# An antibody Fv against a helical face of a Clostridium DUF1657 protein

A lone histidine, the only one in the target sequence, lay toward one end of a helical site that mixed acidic, hydrophobic and basic side chains. The target was a DUF1657 domain-containing protein from Clostridium, and the binder was an antibody Fv. All structures and binding outcomes described here were computer predictions, not measurements.

Target sequence: MNCYEAMKRMLEIDSKMLELGKLLANAKTVDDKARYEASIDTLELEFIKLKHQLQFTELNTNNPLNL

Starting Fv: VH: QVQLQQSGPRLVRPSQTLSLTCAISGDSVTNDDVSWSWIRQSPSRGLEWLGRTDTLLPWRNKYAVSVESRITVNPDTSRNQFTLQLNSVTPEDTALYYCARAPLTESGSEPFDYWGQGTLVTVSS VL: QSALTQPASVSGSPGQSITISCTGTSSDLGSDSYVHWYQQHPDKAPKVLLYENSKRASGVSSRFSGSKSGNTASLTISGLQAEDQADYHCQSLTSNRRAVFGGGTKLTVL

Binder residues carry the prefix H: (heavy chain) or L: (light chain) and are numbered sequentially along each chain; target residues have no prefix. Each round was built on, and compared with, the best design so far, called the reference.

In the starting model, H:D32 and H:D33 formed salt bridges with K51, while H:R60, H:K62 and L:R98 engaged the acidic patch of E37, D41 and E44. H:W59 lay against M17, G21 and I40, and H:E106 against H52.

## CDR-L3 and CDR-H1

In round 1, L:N96->S was predicted to be neutral and was not kept. Asparagine and serine, both small and polar, each only grazed D41.

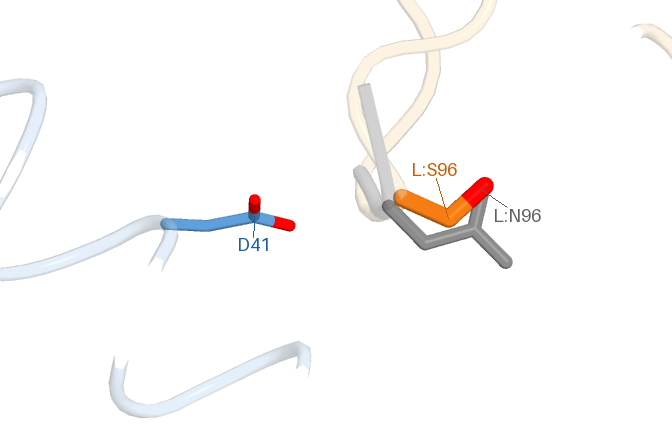
L:N96->S near D41, with the old side chain in gray, the new one in orange and the target in blue. Each close-up shows one of several predicted models, with close polar atoms joined by dashes; the description keeps to bonds found in a majority of the models.

Round 2 tested H:S35->D, which left predicted affinity about the same and was set aside. Neither residue held a lasting contact with the target. Elsewhere, H:L56 and H:L104 settled against I48 while L:R97 left L45, with no net advantage.

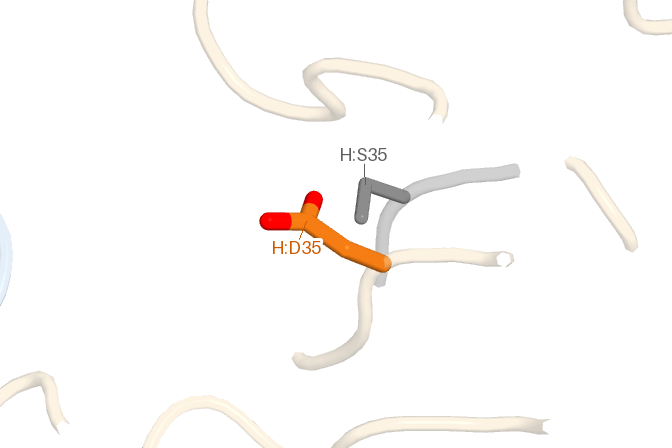
H:S35->D, with no target residue near enough to be drawn.

## CDR-H3 and CDR-H2 across the helices

H:G108->F, in round 3, was computed to be neutral, so the reference stood. Glycine had only brushed L45, whereas the phenyl ring covered I48, K49 and H52. H:L104 also reached I48, and L:R97 lost its contact with D41. The added aromatic packing did not translate into better predicted binding.

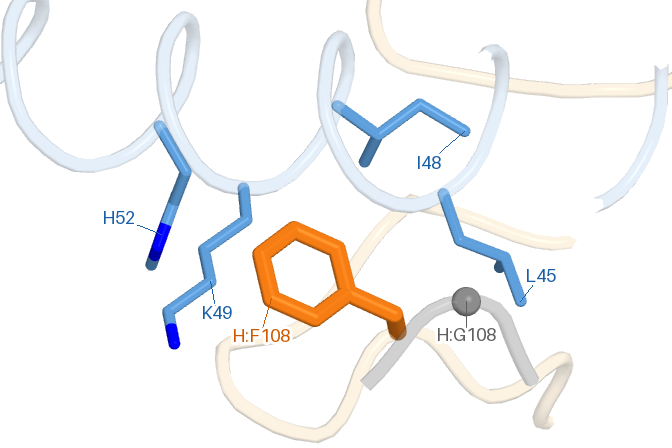
H:G108->F with L45, I48, K49 and H52.

Round 4 combined H:P58->R with H:E106->S; the pair was predicted to boost binding and became the reference. Proline had made no persistent contact, but arginine formed a salt bridge with D14 and lay along L18. Serine rested on H52 as glutamate had. In addition, H:L56 met I48 and H:L57 met D14. The new charge pair was a plausible contributor, although neither swap was tested alone.

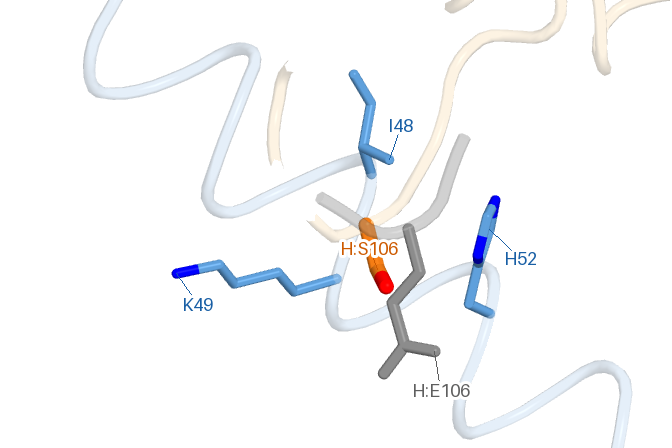
H:E106->S with I48, K49 and H52.

## CDR-H2 and neighboring CDR-H1

With H:L57->I in round 5, predicted affinity decreased, and leucine stayed. Leucine had spanned D14, M17 and F47, of which isoleucine retained only F47. The packing of H:R60 against E44 and the salt bridge from L:R98 to E37 also disappeared. Branching closer to the backbone may have fitted poorly in this version of the loop.

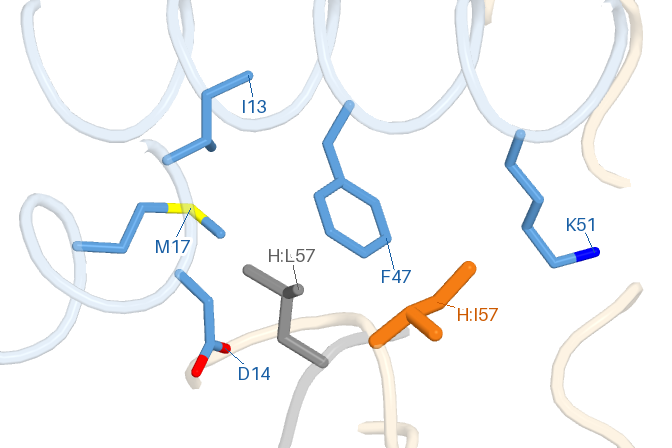
H:L57->I with I13, D14, M17, F47 and K51.

In round 6, H:T55->S was favored by the calculation and carried forward. Neither side chain engaged the target steadily, so the effect was probably indirect. H:L56 gained contact with K51 and H:S106 with K49, while H:R60 stopped packing against E44. Removing a methyl group may have let the loop settle differently.

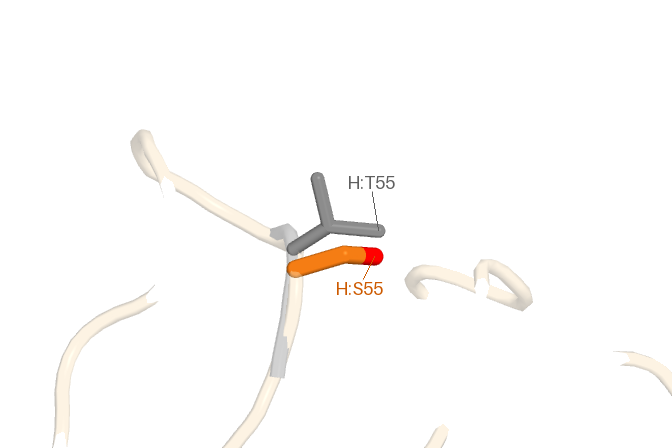
H:T55->S, with no target residue within drawing range.

The round 7 swap, H:S35->V, was computed to be unfavorable and was dropped. Valine, like serine, had no stable target contact. However, the salt bridge from H:D32 to K51 and the packing of H:L56 on I48 were lost, even as L:R97 paired with E44 and the like-charge approach of H:D54 to E44 was relieved. Since aspartate had been tolerated earlier, valine's branched, nonpolar shape may have disturbed the adjacent loops.

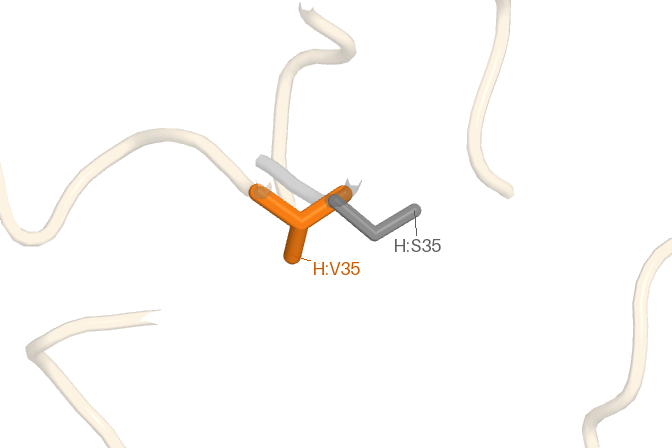
H:S35->V, with no target residue close enough to appear.

Round 8 applied H:L57->I to the reference that now carried H:S55, and the swap was predicted to be neutral. Isoleucine kept D14, M17 and F47 but gave up E44, which H:L56 picked up, and H:R58 gained a hydrogen bond to the D14 backbone. Leucine was retained. The contrast with round 5 suggested that the cost of isoleucine depended on the surrounding loop.

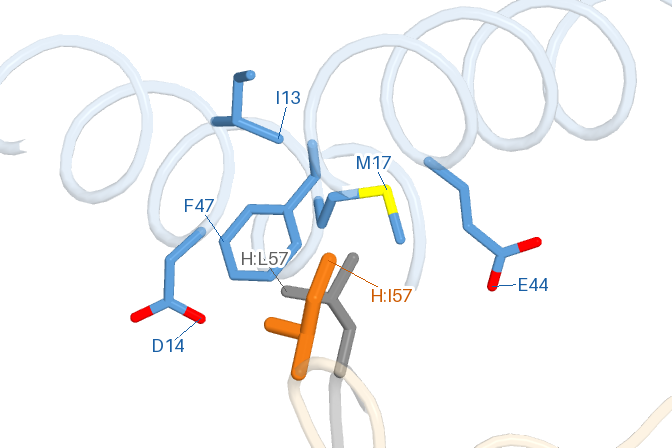
H:L57->I with I13, D14, M17, E44 and F47.

## The H52 edge and the hydrophobic center

Predicted affinity increased in round 9 with H:S106->P, which entered the reference. Both residues lay against K49 and H52, and proline did without the backbone hydrogen bond that serine had made to H52. The contacts therefore did not explain the gain. One possibility was that the ring held CDR-H3 in a shape suited to the helix.

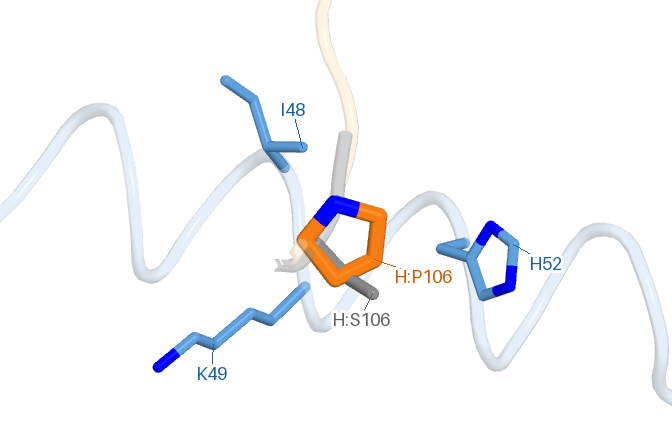
H:S106->P with I48, K49 and H52.

Round 10 paired H:R58->I with H:P106->D, a combination predicted to diminish binding sharply and not adopted. Isoleucine could not form the salt bridge to D14 and merely skimmed M17. Aspartate touched and hydrogen-bonded H52 but lost K49. H:D33 also lost its hydrogen bond to Q55 and H:R60 left M17, although H:R60 gained a bridge to D41 and H:L56 reached E44. The penalty could not be apportioned between the swaps.

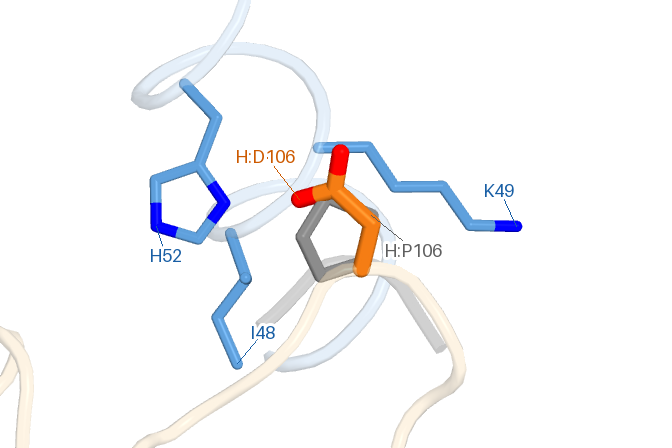
H:P106->D with I48, K49 and H52.

In round 11, H:L56->Y was strongly disfavored by the calculation and was discarded. Leucine had nestled among F47, I48 and K51, whereas tyrosine held only I48. H:L57 came away from D14 and F47, and H:R60 from M17; new contacts of L:R97 with E44 and L45 did not compensate. The larger, rigid ring probably could not occupy leucine's niche and displaced its neighbors.

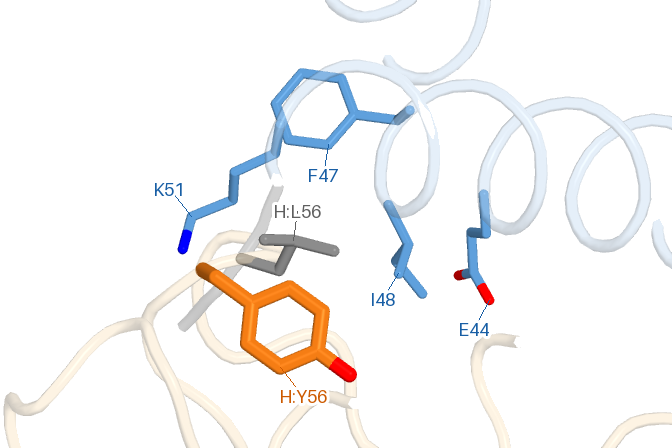
H:L56->Y with E44, F47, I48 and K51.

H:P106->K, tested in round 12, was predicted to be deleterious, so proline remained. Lysine kept the contact with H52 but not that with K49. Its positive charge near K49, or the loss of proline's backbone restraint, could have been responsible.

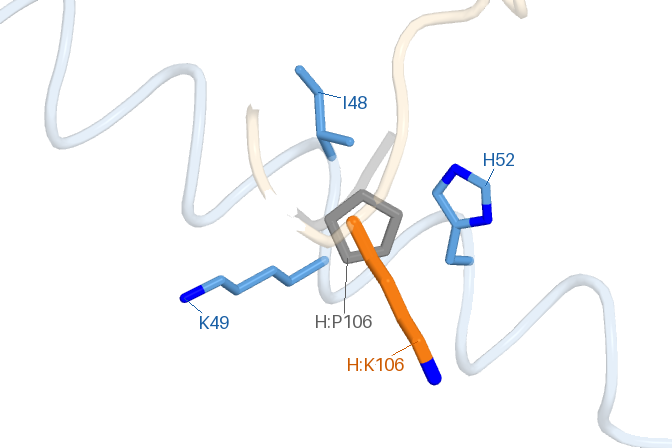
H:P106->K with I48, K49 and H52.

Round 13 introduced H:L57->Y, which was computed to be unfavorable and was not retained. Tyrosine stayed on E44 but exchanged D14, M17 and F47 for I48. H:R60 lost M17 and I40, while H:D32 gained packing against K51. The surface around M17 and F47 appeared to suit a compact aliphatic side chain better than a phenol ring.

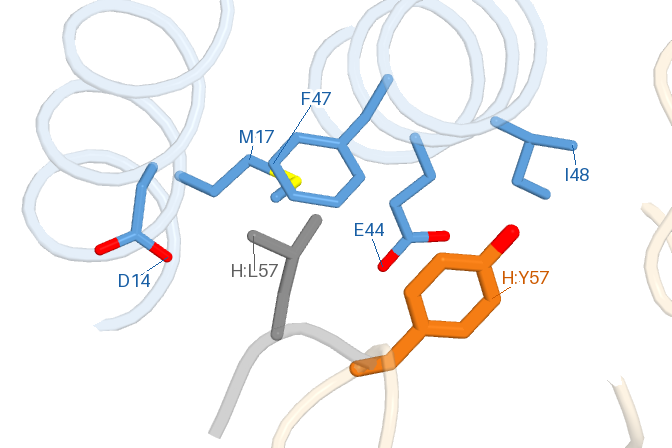
H:L57->Y with D14, M17, E44, F47 and I48.

In round 14, H:L104->I was predicted to diminish binding, leaving the reference unchanged. Isoleucine pressed against I48, which leucine had scarcely reached, and L:R97 gained contacts with E44 and L45. However, H:R60 lost its salt bridge to E44 and H:P106 left K49. Closer local packing seemed to come at the expense of contacts elsewhere.

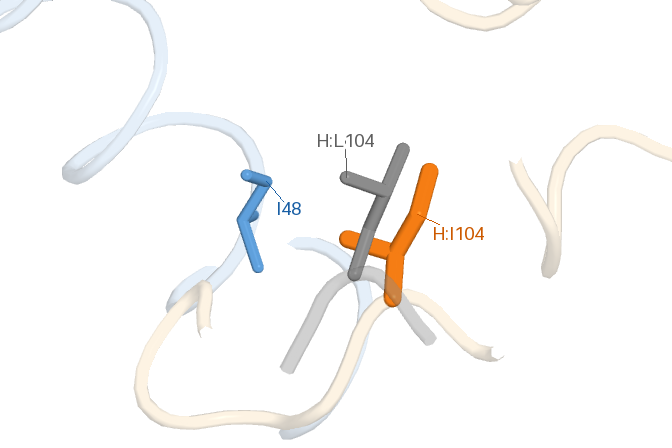
H:L104->I beside I48.

The calculation disfavored H:P106->Y in round 15, and proline was again kept. Tyrosine preserved the contacts with K49 and H52 and added Q53, so lost packing could not account for the result. This supported the inference that proline mattered through loop conformation.

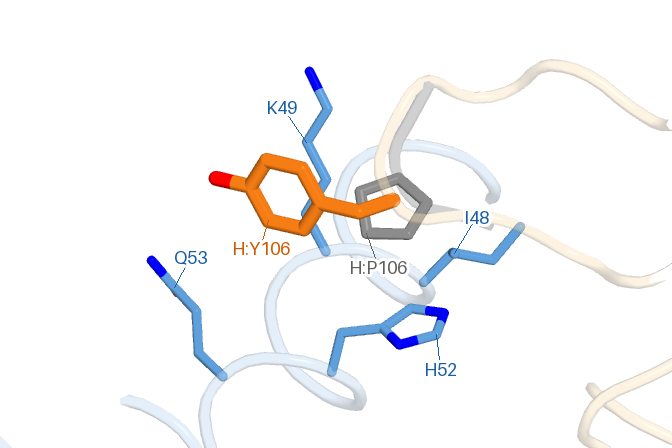
H:P106->Y with I48, K49, H52 and Q53.

## The acidic patch

With H:R52->Q in round 16, predicted affinity decreased, and arginine stayed. Arginine had formed a salt bridge with E44, whereas the shorter, uncharged glutamine found no steady partner. H:R60 replaced H:K62 in bridging to D41 and left M17, and H:D32 gained packing against K51. A positive charge here probably helped because E44 also lay close to the acidic H:D54.

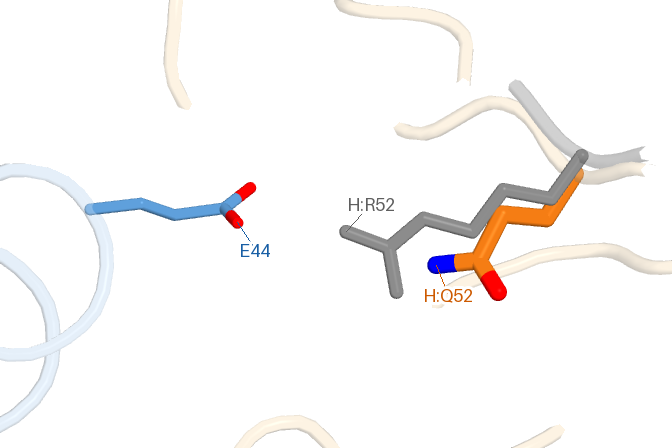
H:R52->Q beside E44.

## The interface as a whole

The best design was the reference established in round 9, which differed from the start by H:T55->S, H:P58->R and H:E106->P. It was predicted to bind far better than the starting Fv, and its interface was modelled with confidence.

Final Fv: VH: QVQLQQSGPRLVRPSQTLSLTCAISGDSVTNDDVSWSWIRQSPSRGLEWLGRTDSLLRWRNKYAVSVESRITVNPDTSRNQFTLQLNSVTPEDTALYYCARAPLTPSGSEPFDYWGQGTLVTVSS VL: QSALTQPASVSGSPGQSITISCTGTSSDLGSDSYVHWYQQHPDKAPKVLLYENSKRASGVSSRFSGSKSGNTASLTISGLQAEDQADYHCQSLTSNRRAVFGGGTKLTVL

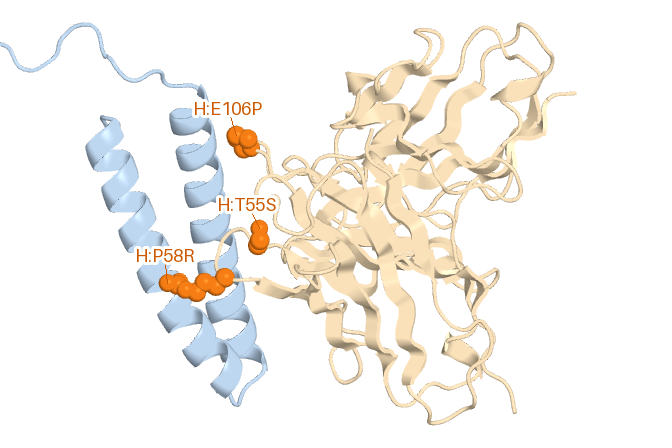
The whole final complex, with the target in pale blue, the binder in pale orange and the side chains that differ from the start as orange spheres.

The predictions favored an aliphatic center flanked by complementary charges. Leucine suited H:56, against F47, I48 and K51, and H:57, against M17 and F47. Basic side chains met the target's acids: H:R58 at D14, H:R52 and H:R60 at E44, H:K62 at D41 and L:R98 at E37. The acidic H:D32 and H:D33 paired with K51. Of these charged residues, only H:R52 was tested in isolation. Serine at H:55 and proline at H:106, beside K49 and H52, were also preferred, probably for their effects on loop shape.

The predictions argued against tyrosine at H:57 and especially at H:56, lysine or tyrosine at H:106, and glutamine in place of H:R52. Beta-branched replacements at H:35, H:57 and H:104 were neutral at best. Extra contact alone, as at H:108, brought no predicted benefit, so a swap was best judged by its effect on the whole interface.